Varying a minibinder against a DUF3144 domain-containing protein

The target is a DUF3144 domain-containing protein from Pseudomonadota, possibly one domain of a longer chain. Its binding site is mostly helical and mixes nonpolar and charged side chains.

Target sequence: MSEEEIDQQFREMADKFIDLANGQAERVNRENVSLALLYAAARFNAFVVASHAKDITAYDADRERAAEYFRGQYQSMLDENMRDYREAFETLPYAHLIPDKSS

Starting binder, 75 residues: AHSFLFALLKNVPNSRMLKQTYKRFGDEVKEILENPEASKEYYMEIYGYTPEDFEELKELARKLLEYYERWERSR

The predicted pose of the binder on its target:
Amino acid sequence: MSEEEIDQQFREMADKFIDLANGQAERVNRENVSLALLYAAARFNAFVVASHAKDITAYDADRERAAEYFRGQYQSMLDENMRDYREAFETLPYAHLIPDKSS
Amino acid sequence: AHSFLFALLKNVPNSRMLKQTYKRFGDEVKEILENPEASKEYYMEIYGYTPEDFEELKELARKLLEYYERWERSR
């Protein structure tokens, strides 16, 4: 499988999670949905680490290093997305296309 | 998979994973390649690797460094 195909599969998976979150946000406060999604990611990440360990010795050897890795990945992805929105605000031609500014 | 590092390295072709994988595990990966006998003993003892598992880990470690060097040249 090529790098492009791997990247496309990743985006498709991520989009499905985002679609689910958007659906929840129609019924529940968006900030609560955001935190629930973050919790779900943490829970599944911990499961993945545990699933690779044959025993507690292996798990303990992996635990801190894996936690650092996931924190770094999340921080990097969050920074990238926050930068993208910052750029959107800096480009004033788009300001009136944002619903909360249409009043 | 026998460890998180092994499983992670098998999926490194994803560029989104590459930078953080290198940041967090680059030193350990270099140590595996520079001091393979000590590393082999550790992975066999702690993670239950067979000698074949460790040879695969070394190859994956080499690939990580290769991918990162190419990425760094292209940025």

At the start, the binder's first helix lies against target Val49, His52 and residues from Asp62 to Phe70. Its second meets Phe10 and residues from Arg65 to Gln73, and its third meets residues from Thr57 to Asp62. All structures here are computer models, and the binding effects are calculated from them rather than measured.

Each candidate makes substitutions in the parent, the best binder so far.

Problem 1. What does R24V/Y42M do to the starting binder?

Solution. Computed binding goes up, and this candidate becomes the parent. Binder Val24 keeps the arginine's packing against target Glu68 and Tyr69, and trades a hydrogen bond to the Glu68 backbone for a backbone hydrogen bond with Arg65. Binder Met42 gives up a faint contact with target Ala61. A compact side chain may suit position 24, but neither substitution is tested alone.

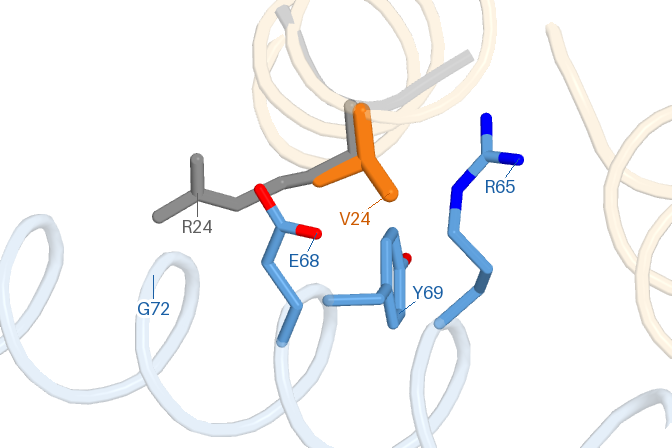
R24V beside target Arg65, Glu68, Tyr69 and Gly72, with the old side chain gray, the new one orange and target residues blue. These views use one predicted model apiece and draw its polar contacts as dashes; the text follows the consensus of the predictions, so the two can differ.

Problem 2. How does L8V/F25M fare?

Solution. The predicted effect is negative, so the parent stays. Binder Val8 still meets target Tyr69, and Met25 reaches it as well as Arg65. Binder Asn14 and Ser15 gain contact with target Asp7, but binder Arg16 loses its Gln73 hydrogen bond and Met77 packing, and binder Gln20 slips off Tyr69. These losses may outweigh the gains.

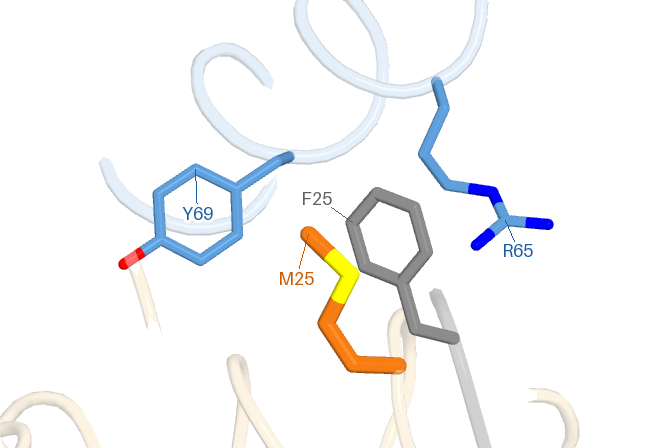
F25M with target Arg65 and Tyr69.

Problem 3. What follows from L8Y/F25I/Y47F?

Solution. Computed binding drops sharply, and the candidate is discarded. It cannot be placed reliably on the target, so its contacts are unknown. Binder Phe47 lacks the hydroxyl that bonded to target Asp62, one possible cause, but the side chains facing target Tyr69 and Arg65 also change shape.

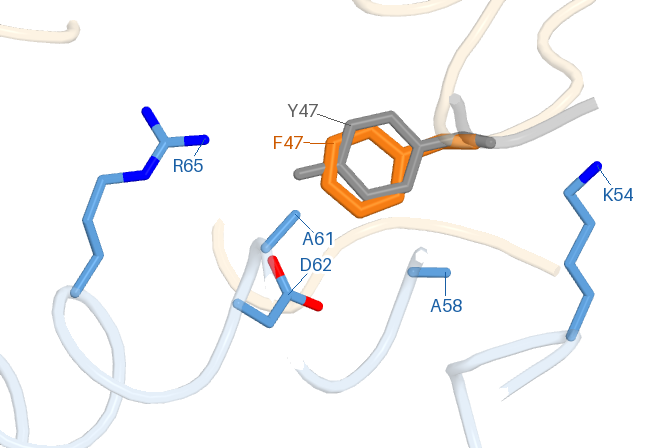
Y47F with target Lys54, Ala58, Ala61, Asp62 and Arg65.

Problem 4. What does F25Y do alone?

Solution. It is expected to enhance affinity and is carried forward. Either ring at binder position 25 rests against target Arg65, and binder Val24 loses its backbone hydrogen bond to that residue. The added hydroxyl may suit these polar surroundings, though the contacts do not explain the gain.

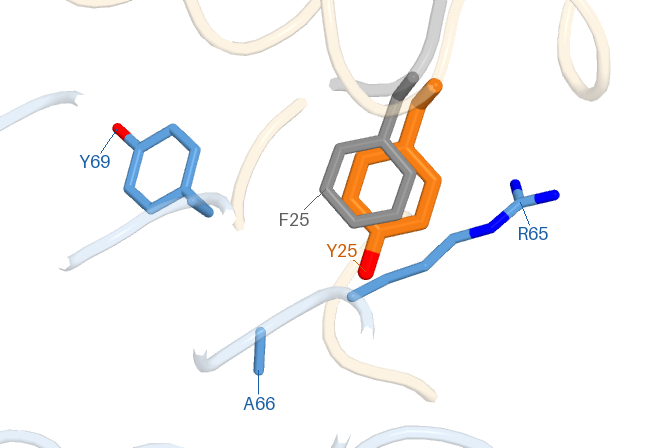
F25Y with target Arg65, Ala66 and Tyr69.

Problem 5. How does Q20F/E45M compare with the parent?

Solution. The predicted effect is strongly negative, and the parent is kept. No dependable bound structure emerges. Binder Gln20 had hydrogen-bonded to the backbone of target Glu68 and Tyr69, which a phenylalanine side chain cannot do. Binder Glu45 had no lasting contact, making position 20 the likelier, though unproven, cause.

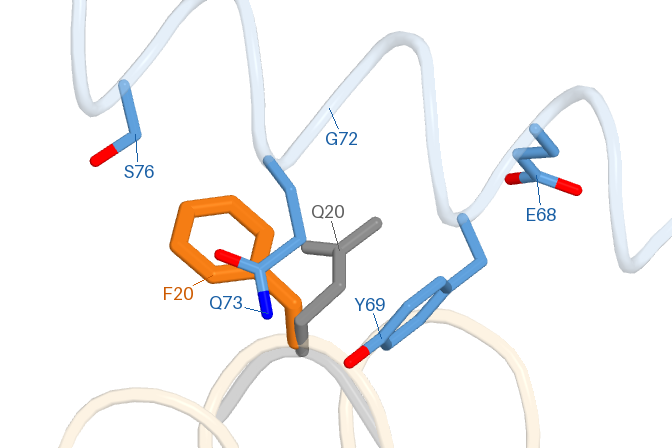
Q20F with target Glu68, Tyr69, Gly72, Gln73 and Ser76.

Problem 6. What happens with H2F/S15N/I46E?

Solution. Computed binding goes far down, so none is kept. Binder Phe2 only grazes target His52 and Ala53, while binder Asn15 still hydrogen-bonds to target Glu3. Binder Glu46 brings an unpaired charge near target Thr57, Ala58 and Ala61, which may be costly. Binder Arg16 also leaves target Met77 and pairs with Asp7, close to the like charge of Arg11.

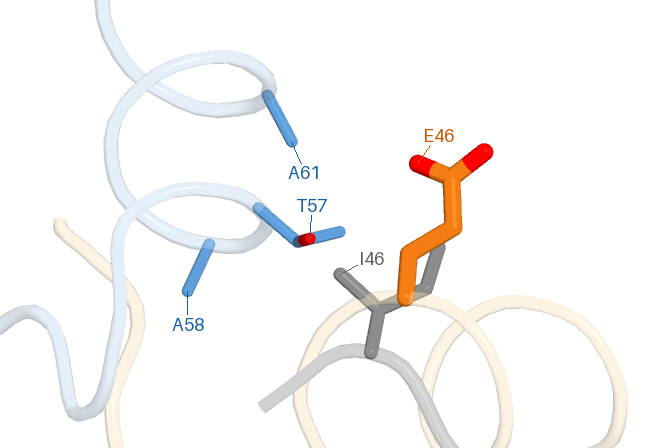
I46E with target Thr57, Ala58 and Ala61.

Problem 7. What is the effect of F4W?

Solution. Predicted binding is about unchanged, and binder Phe4 stays. Tryptophan keeps the contacts with target Val49, Asp62, Ala66, Tyr69 and Phe70 and adds Val48 and His52, while binder Ala1 loses His52. The pocket seems to accept a larger ring without rewarding it.

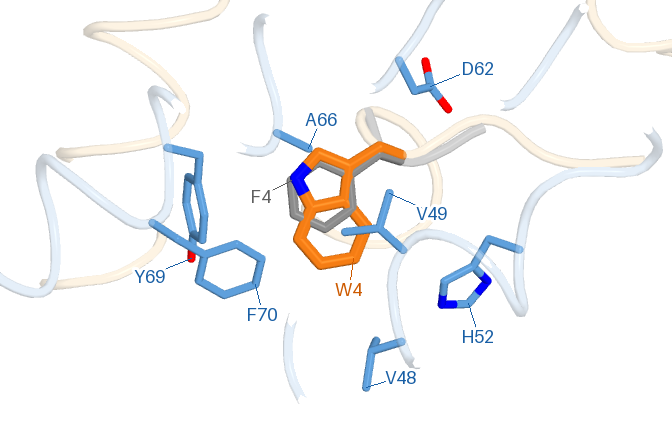
F4W with target Val48, Val49, His52, Asp62, Ala66, Tyr69 and Phe70.

Problem 8. How does S15V/M42Y fare?

Solution. The predicted effect is positive, giving a new parent. Binder Val15 loses serine's backbone hydrogen bond with target Glu3, and the restored Tyr42 merely brushes target Ala61. Binder Arg16 leaves target Met77 and nears Arg11. These contacts do not account for the improvement.

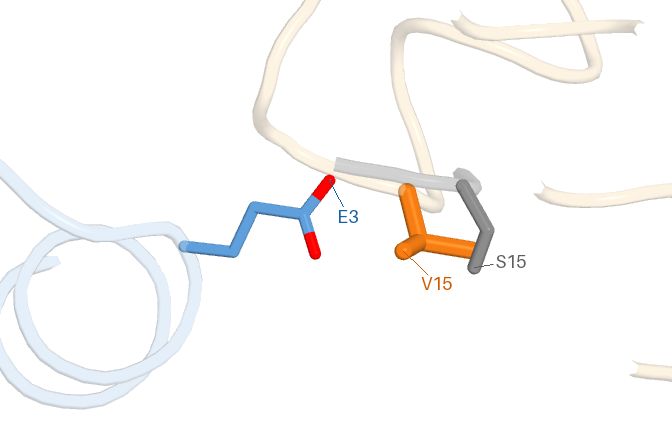
S15V with target Glu3.

Problem 9. What follows from H2K/P13R/E28V?

Solution. Computed binding rises, and all three are carried forward. Binder Lys2 stays at the margin near target His52. Binder Arg13 packs against target Ile6, which proline hardly reached, and binder Val28 replaces a salt bridge to target Arg65 with packing. Binder Asn14 now engages target Glu3 and Asp7, while binder Arg16 moves from target Phe10 and Arg11 to Met77. A better seated loop and less repulsion may both contribute.

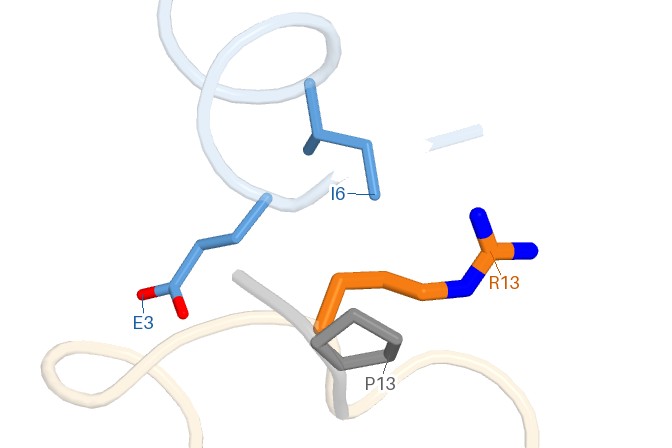
P13R with target Glu3 and Ile6.

Problem 10. What does N14K/Y25W/I46W do?

Solution. It is expected to reduce affinity greatly and is set aside. Binder Lys14 exchanges asparagine's contacts for packing against target Ile6 and a salt bridge with Asp7. Binder Trp25 extends beyond target Arg65 to Ala66 and Tyr69, and binder Trp46 still meets target Thr57. The contacts show no clear cause, although the added bulk may strain the fit.

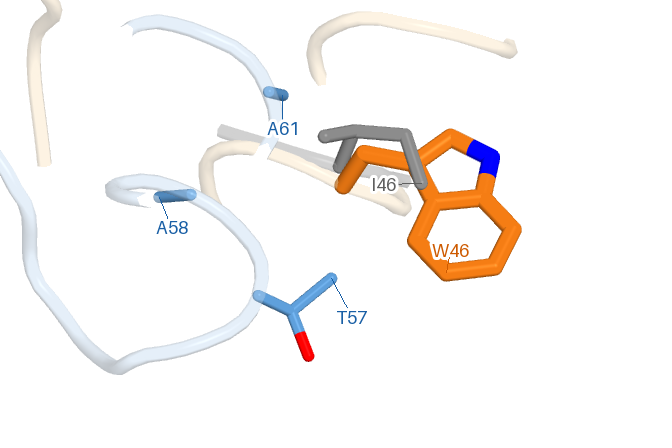
I46W with target Thr57, Ala58 and Ala61.

Problem 11. How does S3E/T21V compare with the parent?

Solution. Computed binding falls steeply, and the parent stands. Binder Val21 gains packing against target Tyr69, but the binder's new Glu3 sits near the acidic target Asp62. Repulsion there might explain why binder Phe4 stops packing against Asp62 and binder Ile46 against target Thr57.

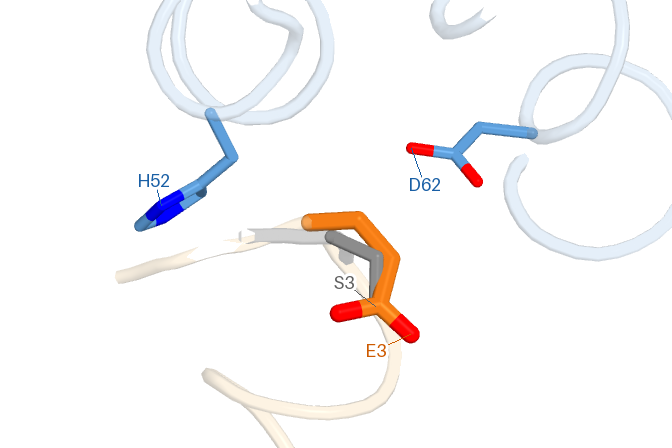
S3E with target His52 and Asp62.

Problem 12. What happens with L8K/R16K?

Solution. The predicted effect is negative, and neither is kept. Binder Lys8 still lies against target Tyr69. Binder Lys16 preserves the salt bridge with target Glu80 but loses arginine's contacts with Gln73 and Met77, and binder Asn14 loses its bond to target Asp7. Charge alone may be insufficient at position 16.

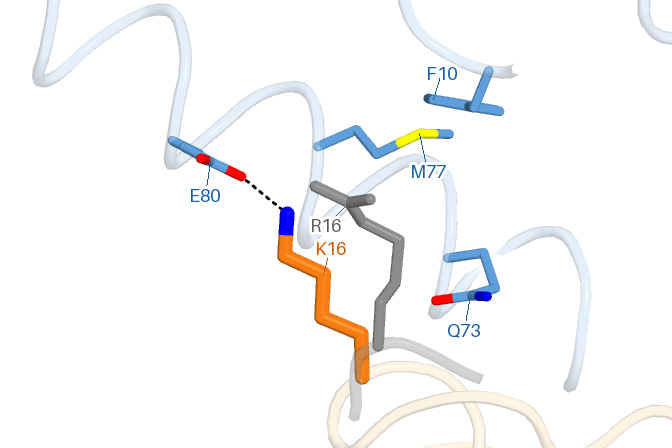
R16K with target Phe10, Gln73, Met77 and Glu80.

Problem 13. What is the effect of Q20M/Y47R?

Solution. The pair is expected to reduce affinity markedly, so the parent remains. Binder Met20 packs much as glutamine did but loses the hydrogen bonds to the target backbone. Binder Arg47 forms a salt bridge with target Asp62 but gives up tyrosine's packing against Ala58 and Asp62. Each position may need packing and hydrogen bonding together.

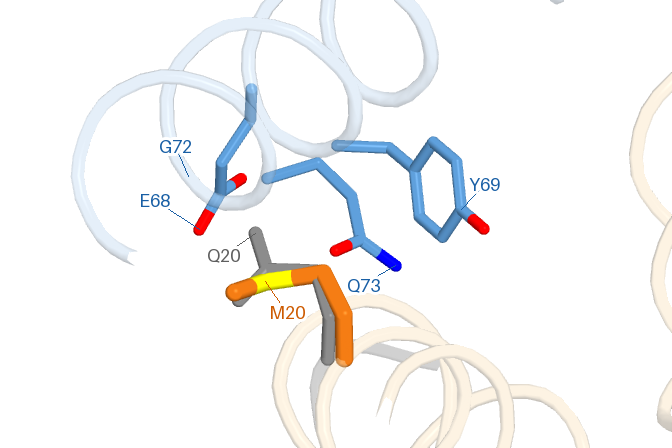
Q20M with target Glu68, Tyr69, Gly72 and Gln73.

Problem 14. What does A1M do alone?

Solution. Computed binding holds about level, and the parent is retained. Binder Ala1 has no stable contact, and methionine only skims target Ser51, His52 and Ala53, probably too lightly to matter.

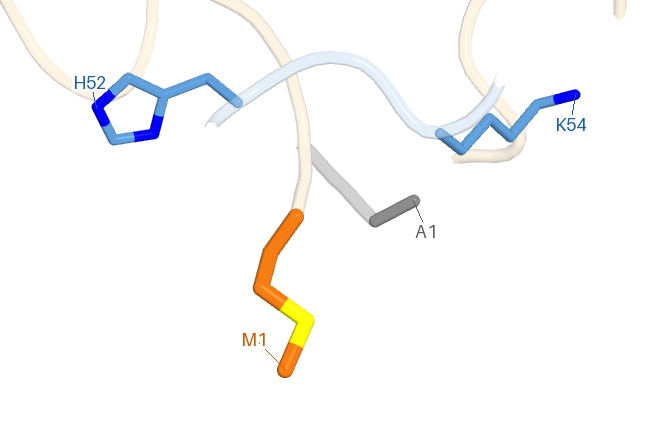
A1M with target His52 and Lys54.

Problem 15. How does S3K/V24Y/Y47D fare?

Solution. The predicted effect is strongly negative, and the candidate is dropped. Its placement is too uncertain to read contacts from. In the parent's arrangement, binder Asp47 would lose the ring's packing and face the like charge of target Asp62, though the other substitutions may contribute.

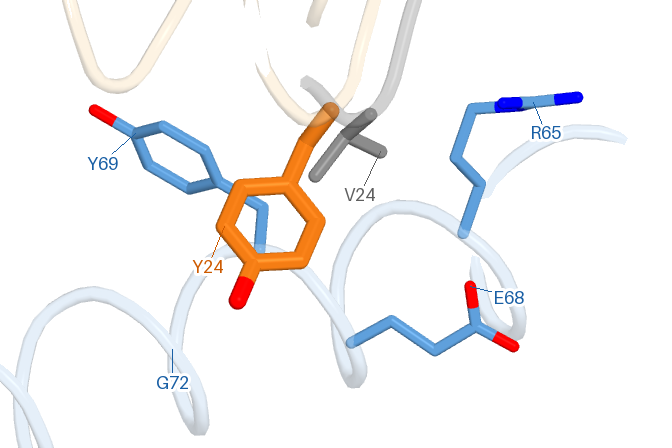
V24Y with target Arg65, Glu68, Tyr69 and Gly72.

Problem 16. What follows from V24Y/I46V?

Solution. Computed binding goes down, leaving the parent in place. Binder Tyr24 trades packing against target Arg65 for Gly72, and the shorter binder Val46 scarcely reaches target Thr57. Despite gains elsewhere, binder Arg16 and Gln20 lose backbone hydrogen bonds, suggesting that the large ring may displace the second helix.

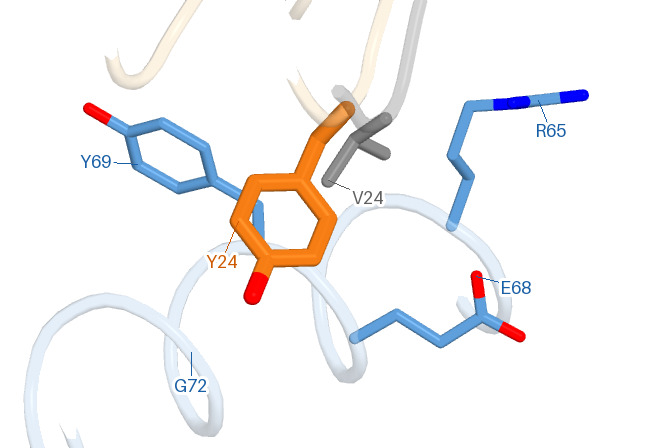
V24Y among target Arg65, Glu68, Tyr69 and Gly72.

Problem 17. What is the effect of Y25E?

Solution. It is expected to reduce affinity, so binder Tyr25 stays. Glutamate still lies against target Arg65 and adds a salt bridge to it. That charge pair apparently does not make up for losing the tyrosine ring.

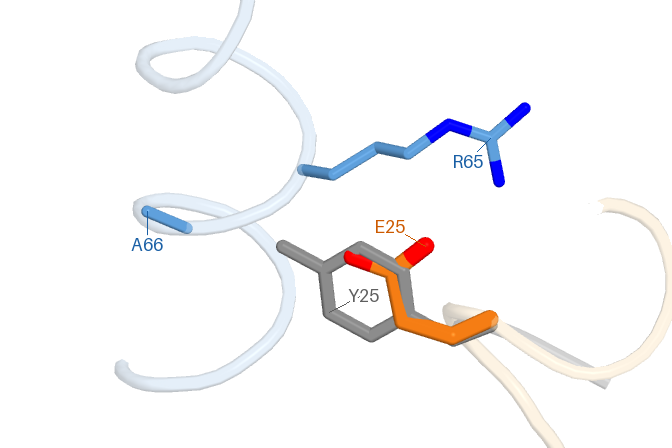
Y25E with target Arg65 and Ala66.

The best design overall is candidate 9, which differs from the start by H2K/P13R/S15V/R24V/F25Y/E28V. Its predicted binding is far better than the start's, and its interface is modelled with confidence.

Final sequence: AKSFLFALLKNVRNVRMLKQTYKVYGDVVKEILENPEASKEYYMEIYGYTPEDFEELKELARKLLEYYERWERSR

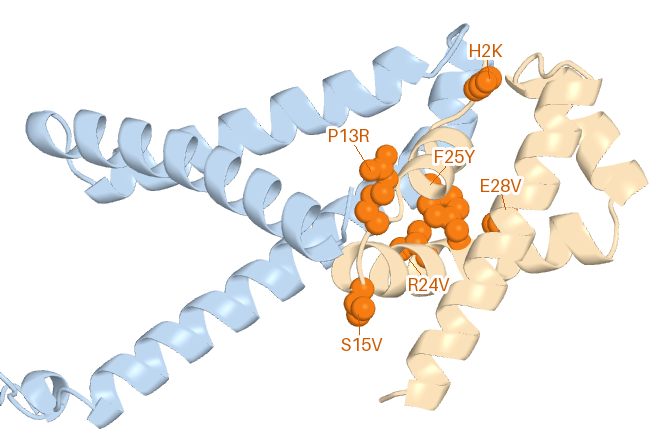
The final complex, with the target pale blue, the binder pale orange and side chains that differ from the start as orange spheres.

The predictions favor an aromatic ring at binder position 4, in the pocket lined by target Val49, Ala66, Tyr69 and Phe70, with binder Leu8 against Tyr69. They also favor residues that both pack and make polar bonds: binder Arg16 at target Gln73, Met77 and Glu80, binder Gln20 at target Glu68 and Tyr69, and binder Tyr47 at target Asp62. Target Arg65 is best surrounded by binder Val24, Tyr25 and Val28, with binder Asp27 supplying a salt bridge. At the edges, binder Arg13 and Asn14 meet the target's N-terminal helix, and binder Ile46 meets target Thr57.

The predictions disfavor acids at binder positions 3, 25, 46 and 47, extra bulk at 24 and 46, tryptophan at 25, and nonpolar replacements for Gln20 or Tyr47. Of these warnings, only the one against an acid at 25 rests on a single substitution, so the others are less certain.